The target was a DUF2087 domain-containing protein from an unclassified Butyrivibrio, or possibly one domain of it. Its binding site joined an acid-rich helical surface to a neighbouring loop bearing a tyrosine.

Target sequence: MYSLHPEIFNTKILDIIQEESDESALQKKRDNQYRQKVLDAFFEYGRLKSIPTQKKKERIILEEIAKAFEMGRIYPEREVNLIIADFHDDFCTLRRDLIGERIMARDASGYWLIPPVQK

The starting design was an antibody Fv: VH: QVQLQQSGAEVKKPGESLKISCKGSGYNFTYSYIGWVRQMPGKGLEWMGIIFVVESETRYSPSFQGQVTISADKSISTAYMQWSSLKASDTAMYYCARADRLGPGPSRLEGYLLLPIWGQGTMVTVSS VL: DIQMTQSPSTLSASVGDRVTITCRASQSIGNYLAWYQQKPGKAPKLLIYQATRLGSGVPSRFSGSESGTEFTLTISSLQPDDFATYYCQQYYPLPLTFGQGTKLEIK

Residues are numbered sequentially along each chain, with no antibody numbering scheme. Nothing here was measured: every structure and every effect on binding is a prediction.

## Round 1: Around the tyrosine loop

We began with heavy-chain Asp100Thr/Leu102Ile and light-chain Tyr49Lys. Asp100 grazed target Tyr45 and Arg47, Leu102 rested on Tyr45 and Gly46, and Tyr49 lay against Tyr45 while hydrogen-bonding to its backbone. The variant was a far poorer predicted binder than the start. It had no reliable pose, and this round alone could not show which mutation was responsible.

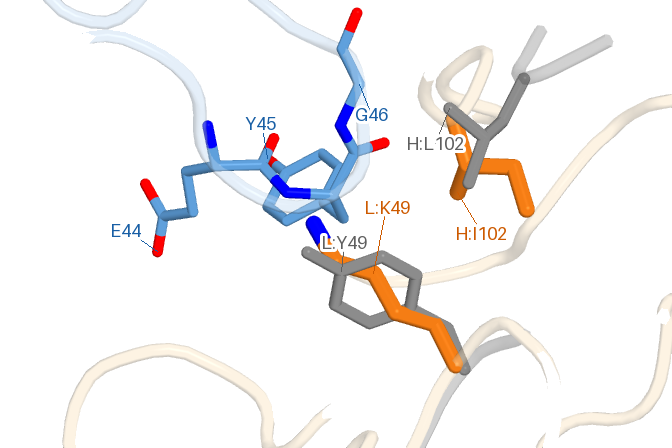
Light-chain Tyr49Lys and heavy-chain Leu102Ile are laid onto the earlier pose, with old side chains gray, new ones orange, and target Glu44, Tyr45 and Gly46 blue. Here and below, any dashes link polar atoms that lie close in one sampled model; the description keeps to bonds found in a majority of the models.

## Round 2: Heavy-chain 102

Heavy-chain Leu102His replaced the leucine covering target Tyr45 and Gly46. The result was neither a better nor a poorer predicted binder, so the start remained the running best. Histidine covered the same pair, suggesting that this spot tolerated some polarity.

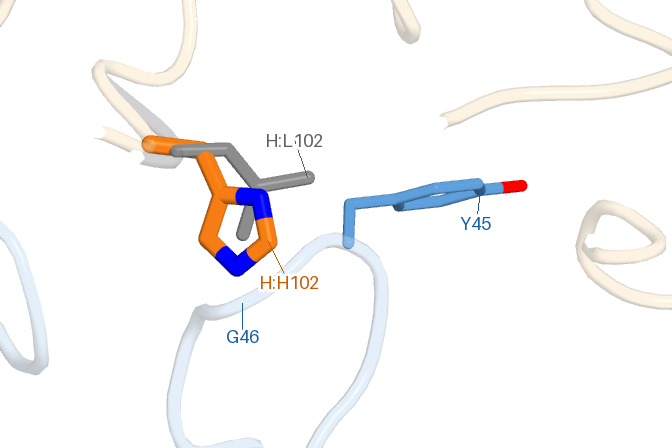
Heavy-chain Leu102His appears beside target Tyr45 and Gly46.

## Round 3: Light-chain 56

Light-chain Ser56Ile changed a serine that touched and hydrogen-bonded to target Glu44. Predicted binding stayed about level, and the mutation was not kept. Isoleucine lost that bond but packed against Glu44 and Tyr45, and its backbone hydrogen-bonded to Tyr45. It was probably an even trade.

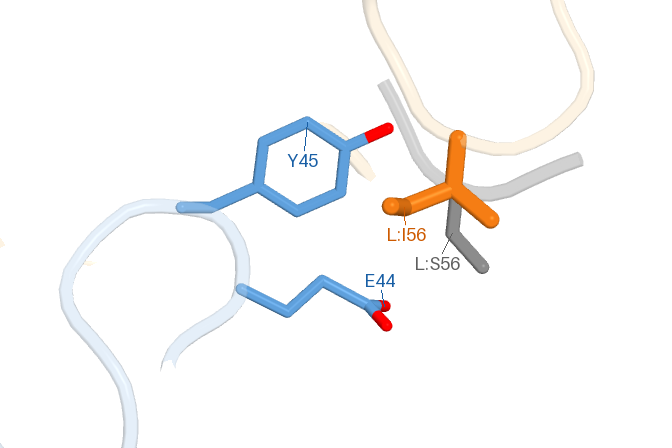
Light-chain Ser56Ile is shown with target Glu44 and Tyr45.

## Round 4: A glycine, a proline and a tyrosine

Next came heavy-chain Gly105Ile/Pro116Asp and light-chain Tyr49Phe. Gly105 only brushed target Ala68, while Pro116 and Tyr49 both packed against Tyr45, the latter also bonding to its backbone. This made a much poorer predicted binder, and no dependable pose emerged. Added bulk at the glycine, a charge beside Tyr45 or the missing hydroxyl could each have contributed.

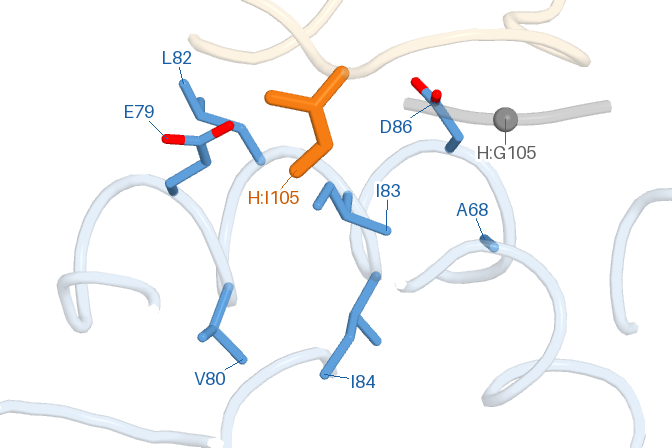
Heavy-chain Gly105Ile is laid onto the earlier pose near target Ala68, Glu79, Leu82, Ile83 and Asp86.

## Round 5: Two salt bridges and a leucine

Heavy-chain Glu55Asp/Leu102Val/Arg108Glu altered the leucine over target Tyr45 and Gly46, along with two residues touching Leu82. Of those, Glu55 formed a salt bridge with target Arg78, and Arg108 with Glu79. The combination was a poorer predicted binder. Its pose was uncertain, but a glutamate facing Glu79 may have been repelled, and the shorter aspartate may have fallen short of Arg78.

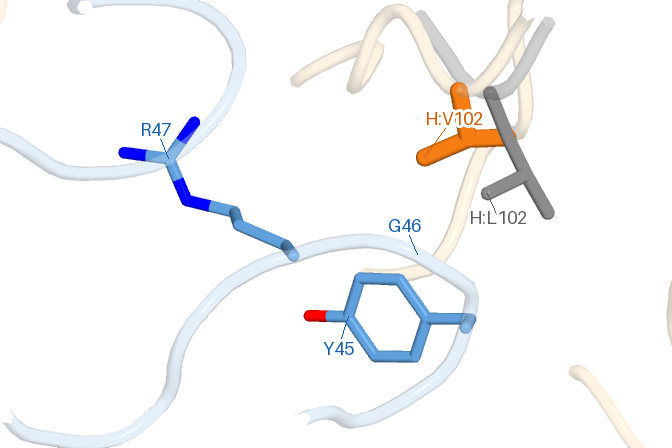
Heavy-chain Leu102Val is drawn near target Tyr45, Gly46 and Arg47.

## Round 6: Along CDR-H3

Heavy-chain Leu102Met/Pro104Arg/Pro106Lys reworked the long third loop. Leu102 covered target Tyr45 and Gly46, Pro104 had no consistent partner, and Pro106 sat against Ile83. Here we got a better predicted binder, which became the running best.

Methionine kept the leucine's contacts, Arg104 reached target Ala68 and Phe87, and Lys106 merely skimmed Glu70. Light-chain Tyr49 lost its bond to the Tyr45 backbone, and light-chain Ser56 its packing on Glu44. The arginine's reach and charge plausibly suited this acidic surface, though no mutation was isolated.

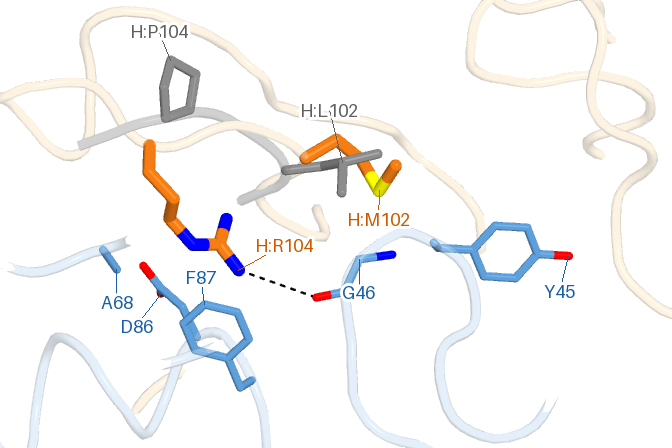
Heavy-chain Leu102Met/Pro104Arg is shown with target Tyr45, Gly46, Ala68, Asp86 and Phe87.

## Round 7: Heavy-chain 100

Heavy-chain Asp100Thr was now tried alone, at an aspartate lying against target Arg47. It produced a far better predicted binder and was carried forward. Threonine packed against both Tyr45 and Arg47, and light-chain Tyr49 regained its hydrogen bond to the Tyr45 backbone. An acid beside an arginine looks attractive, but partly burying a carboxylate costs it its water, so a neutral residue probably fitted more comfortably.

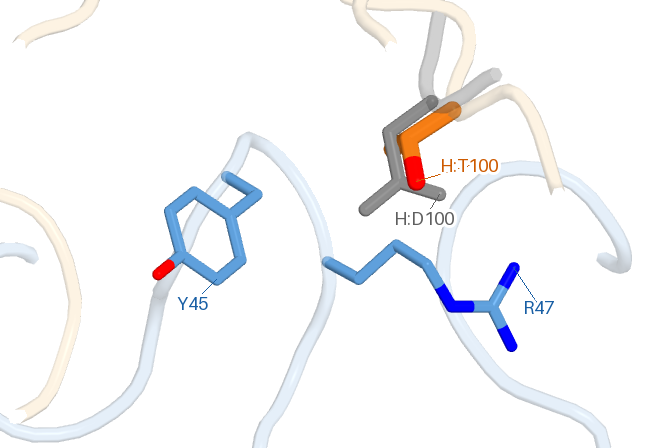
Heavy-chain Asp100Thr sits beside target Tyr45 and Arg47.

## Round 8: Heavy-chain 116

Heavy-chain Pro116Asp also returned by itself, replacing a proline that rested on target Tyr45. Against the running best, it was a far poorer predicted binder. Aspartate still touched Tyr45, so the contacts did not explain the drop. Likely costs were a charge pressed against an aromatic ring and the loss of proline's hold on the loop's shape.

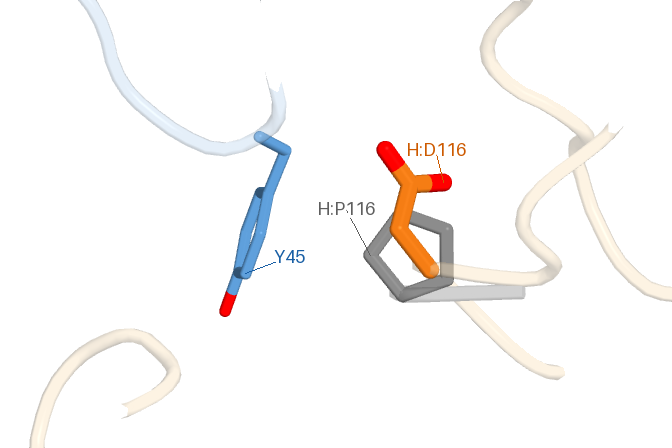
Heavy-chain Pro116Asp is drawn with target Tyr45.

## Round 9: Hydrophobic exchanges

This round combined heavy-chain Tyr27Leu/Leu114Met with light-chain Tyr49Trp. Tyr27 grazed target Asp89, Leu114 and Tyr49 packed against Tyr45, and Tyr49 bonded to its backbone. A poorer predicted binder resulted.

The new side chains kept the same neighbours, but tryptophan lacked the backbone bond. Heavy-chain Arg108 also lost a salt bridge it had formed with target Asp86. These losses may have outweighed new polar contacts from heavy-chain Asn28 and Arg98 to Asp89.

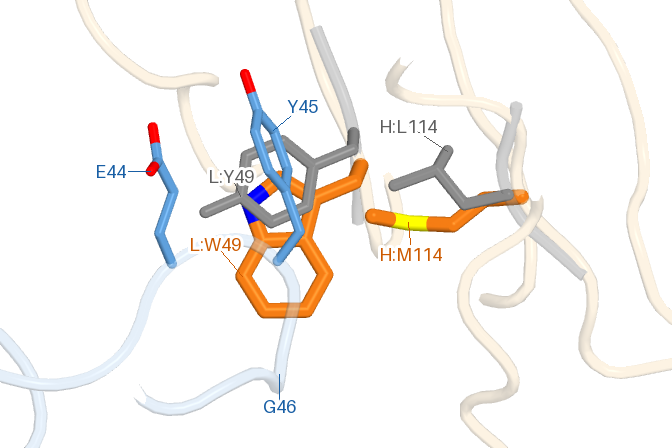
Light-chain Tyr49Trp and heavy-chain Leu114Met appear with target Glu44, Tyr45 and Gly46.

## Round 10: Across the site

Heavy-chain Tyr31Val/Glu55Asp came with light-chain Ser56Leu. Tyr31 spanned target Leu82, Ala85 and Phe91, Glu55 paired with Arg78, and Ser56 hydrogen-bonded to Glu44 and Tyr45. Together they gave a poorer predicted binder.

Valine reached only Ala85, aspartate scarcely met Arg78, and leucine traded the Glu44 bond for packing. Light-chain Tyr49 lost its backbone bond as well. Heavy-chain Val54 now touched Leu82, but the shortened side chains probably gave up more than that restored.

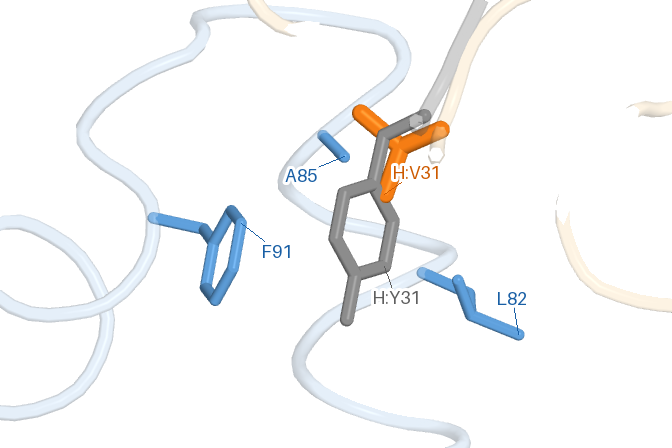
Heavy-chain Tyr31Val is shown against target Leu82, Ala85 and Phe91.

## Round 11: Heavy-chain 108

Heavy-chain Arg108Met changed an arginine that packed against target Leu82, hydrogen-bonded to its backbone and formed a salt bridge with Asp86. The mutant was a poorer predicted binder. Methionine preserved only the packing, which suggested that arginine's charged, hydrogen-bonding tip mattered on this acidic helix.

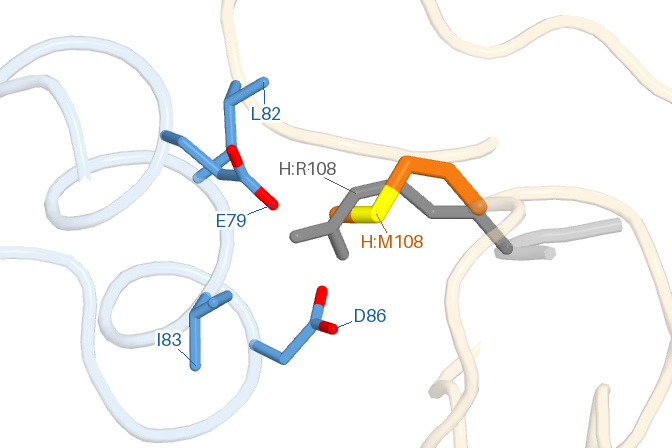
Heavy-chain Arg108Met is drawn with target Glu79, Leu82, Ile83 and Asp86.

## Round 12: Two phenylalanines and a valine

Heavy-chain Leu114Phe joined light-chain Tyr49Phe/Gly55Val. Leu114 and Tyr49 flanked target Tyr45, Tyr49 bonded to its backbone, and Gly55 just brushed it. This set made a poorer predicted binder.

Both phenylalanines touched Tyr45, and valine grazed Glu44, but the bond from position 49 was gone. Heavy-chain Met102 left Tyr45, and light-chain Ser56 lost its hydrogen bonds while gaining packing on Glu44. Extra bulk may have unsettled the fit.

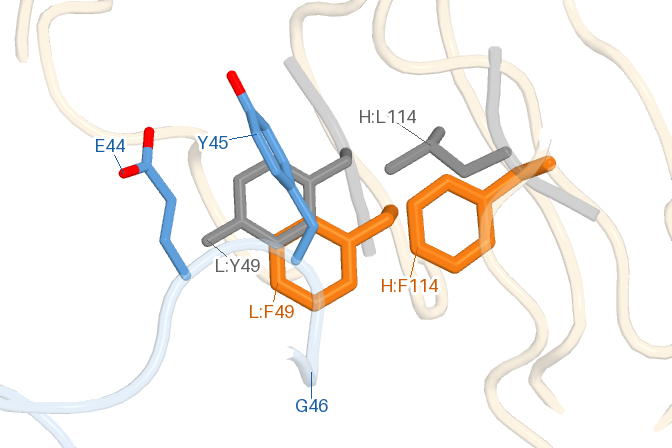
Light-chain Tyr49Phe and heavy-chain Leu114Phe are shown near target Glu44, Tyr45 and Gly46.

## Round 13: Moving charges

Heavy-chain Tyr27Arg/Arg104Glu was paired with light-chain Tyr49Ile. Tyr27 lightly touched target Asp89, Arg104 lay along Lys67 and Ala68, and Tyr49 held Tyr45 by packing and a hydrogen bond. The outcome was a much poorer predicted binder.

Arg27 only skimmed Asp89 and Asp90, Glu104 found no stable partner, and isoleucine kept just the packing. Heavy-chain Asn28 lost its bond to Asp89, and heavy-chain Thr100 left Tyr45. Nearby target acids may have repelled Glu104, compounding the changes around Tyr45.

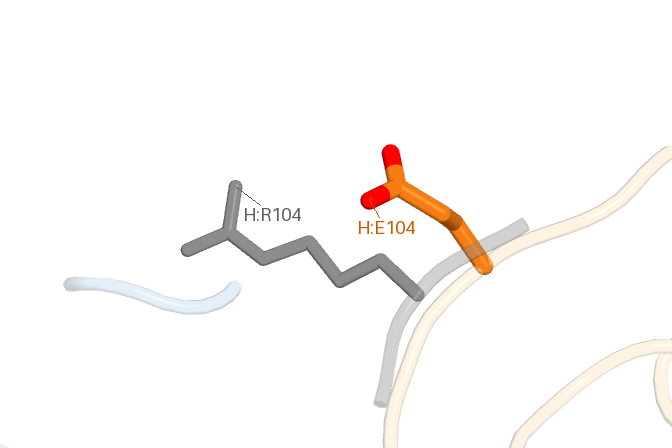
Heavy-chain Arg104Glu is shown with the old binder laid onto the new pose and no target residue close enough to draw.

## Round 14: Three hydroxyl side chains

Heavy-chain Tyr27Ser/Arg108Tyr accompanied light-chain Tyr49Thr. Tyr27 bordered target Asp89, Arg108 engaged Leu82 and Asp86, and Tyr49 gripped Tyr45 and its backbone. We obtained a far poorer predicted binder.

Serine still grazed Asp89, but Tyr108 and Thr49 retained only their packing. Light-chain Ser56 rearranged its bonds, and heavy-chain Thr100 left Tyr45. Losing polar anchors on both helix and loop was the likely cause.

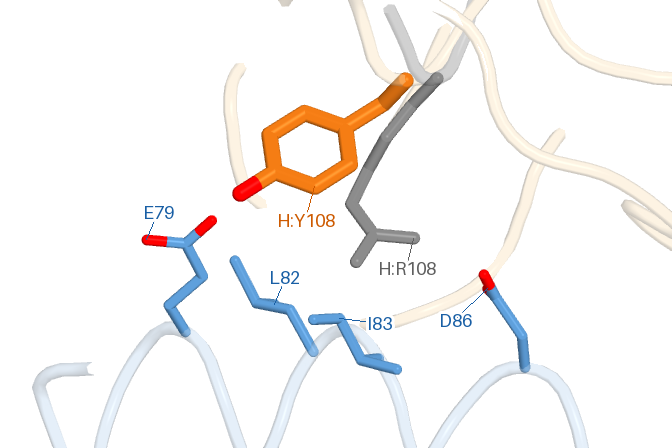
Heavy-chain Arg108Tyr appears with target Glu79, Leu82, Ile83 and Asp86.

## Round 15: Light-chain 49

Light-chain Tyr49Lys, on its own, replaced the framework tyrosine that packed against target Tyr45 and bonded to its backbone. It was a far poorer predicted binder, with no trustworthy pose. A flexible, charged lysine presumably could not stand in for the ring and its hydroxyl. This mutation may therefore have masked the benefit of heavy-chain Asp100Thr in round 1.

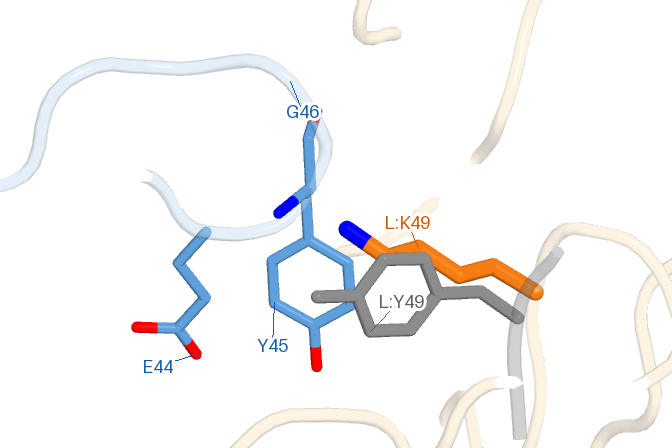
Light-chain Tyr49Lys is drawn near target Glu44, Tyr45 and Gly46.

## Round 16: Heavy-chain 52, 100 and 106

Heavy-chain Phe52His/Thr100Asn/Lys106Pro changed a phenylalanine resting on target Leu82, a threonine against Tyr45 and Arg47, and a lysine with no regular partner. The variant was a better predicted binder and became the running best.

Asn100 hydrogen-bonded to the Tyr45 backbone while staying against Arg47. His52 only brushed Leu82, and Pro106 made no lasting contact. Heavy-chain Arg108 lost its bonds to Leu82 and Asp86, pairing with Glu79 in this model. The asparagine's bond or a stiffer loop may have helped, but neither was isolated.

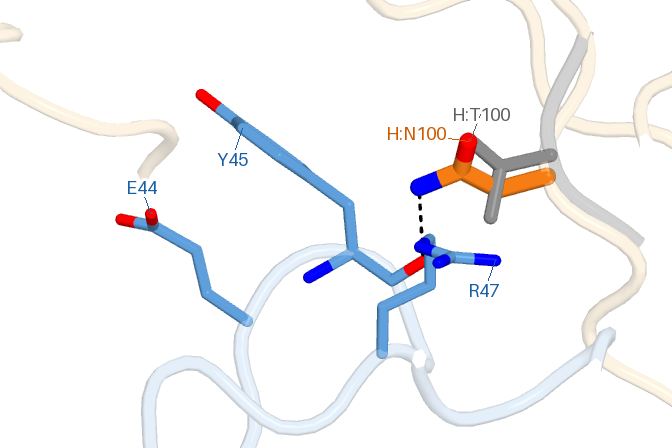
Heavy-chain Thr100Asn is shown with target Glu44, Tyr45 and Arg47.

That design was the best overall, a far better predicted binder than the start, with a confidently modelled interface. It carried heavy-chain Phe52His/Asp100Asn/Leu102Met/Pro104Arg and the original light chain.

Final sequence: VH: QVQLQQSGAEVKKPGESLKISCKGSGYNFTYSYIGWVRQMPGKGLEWMGIIHVVESETRYSPSFQGQVTISADKSISTAYMQWSSLKASDTAMYYCARANRMGRGPSRLEGYLLLPIWGQGTMVTVSS VL: DIQMTQSPSTLSASVGDRVTITCRASQSIGNYLAWYQQKPGKAPKLLIYQATRLGSGVPSRFSGSESGTEFTLTISSLQPDDFATYYCQQYYPLPLTFGQGTKLEIK

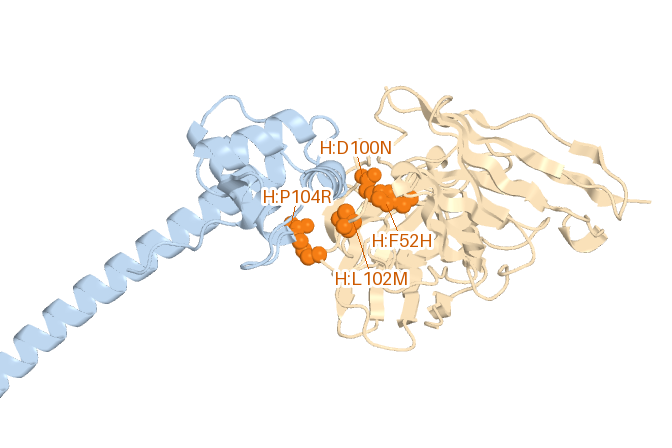
The final complex shows the target in pale blue, the binder in pale orange, and side chains differing from the start as orange spheres.

So what did this target want? The predictions favored enclosing target Tyr45 with heavy-chain Met102, Leu114 and Pro116, while light-chain Tyr49 and a neutral, polar heavy-chain residue 100 hydrogen-bonded to its backbone. Every variant lacking light-chain Tyr49 fared worse, although only lysine was tried alone. Heavy-chain 102 and light-chain 56 each tolerated a different side chain.

On the helices, they favored long heavy-chain arginines facing target acids: Arg101 at Asp86, Arg104 at Glu64, and Arg108 at Glu79 or Asp86. Light-chain Arg53 likewise paired with Asp40. Grouped mutations also suggested keeping heavy-chain Tyr31 across Leu82, Ala85 and Phe91, and heavy-chain Glu55 within reach of Arg78.

Above all, the predictions argued against aspartate at heavy-chain 100 or 116, lysine at light-chain 49, and giving up the charge at heavy-chain 108. They favored charged partners for the helices and a snug, uncharged pocket for Tyr45.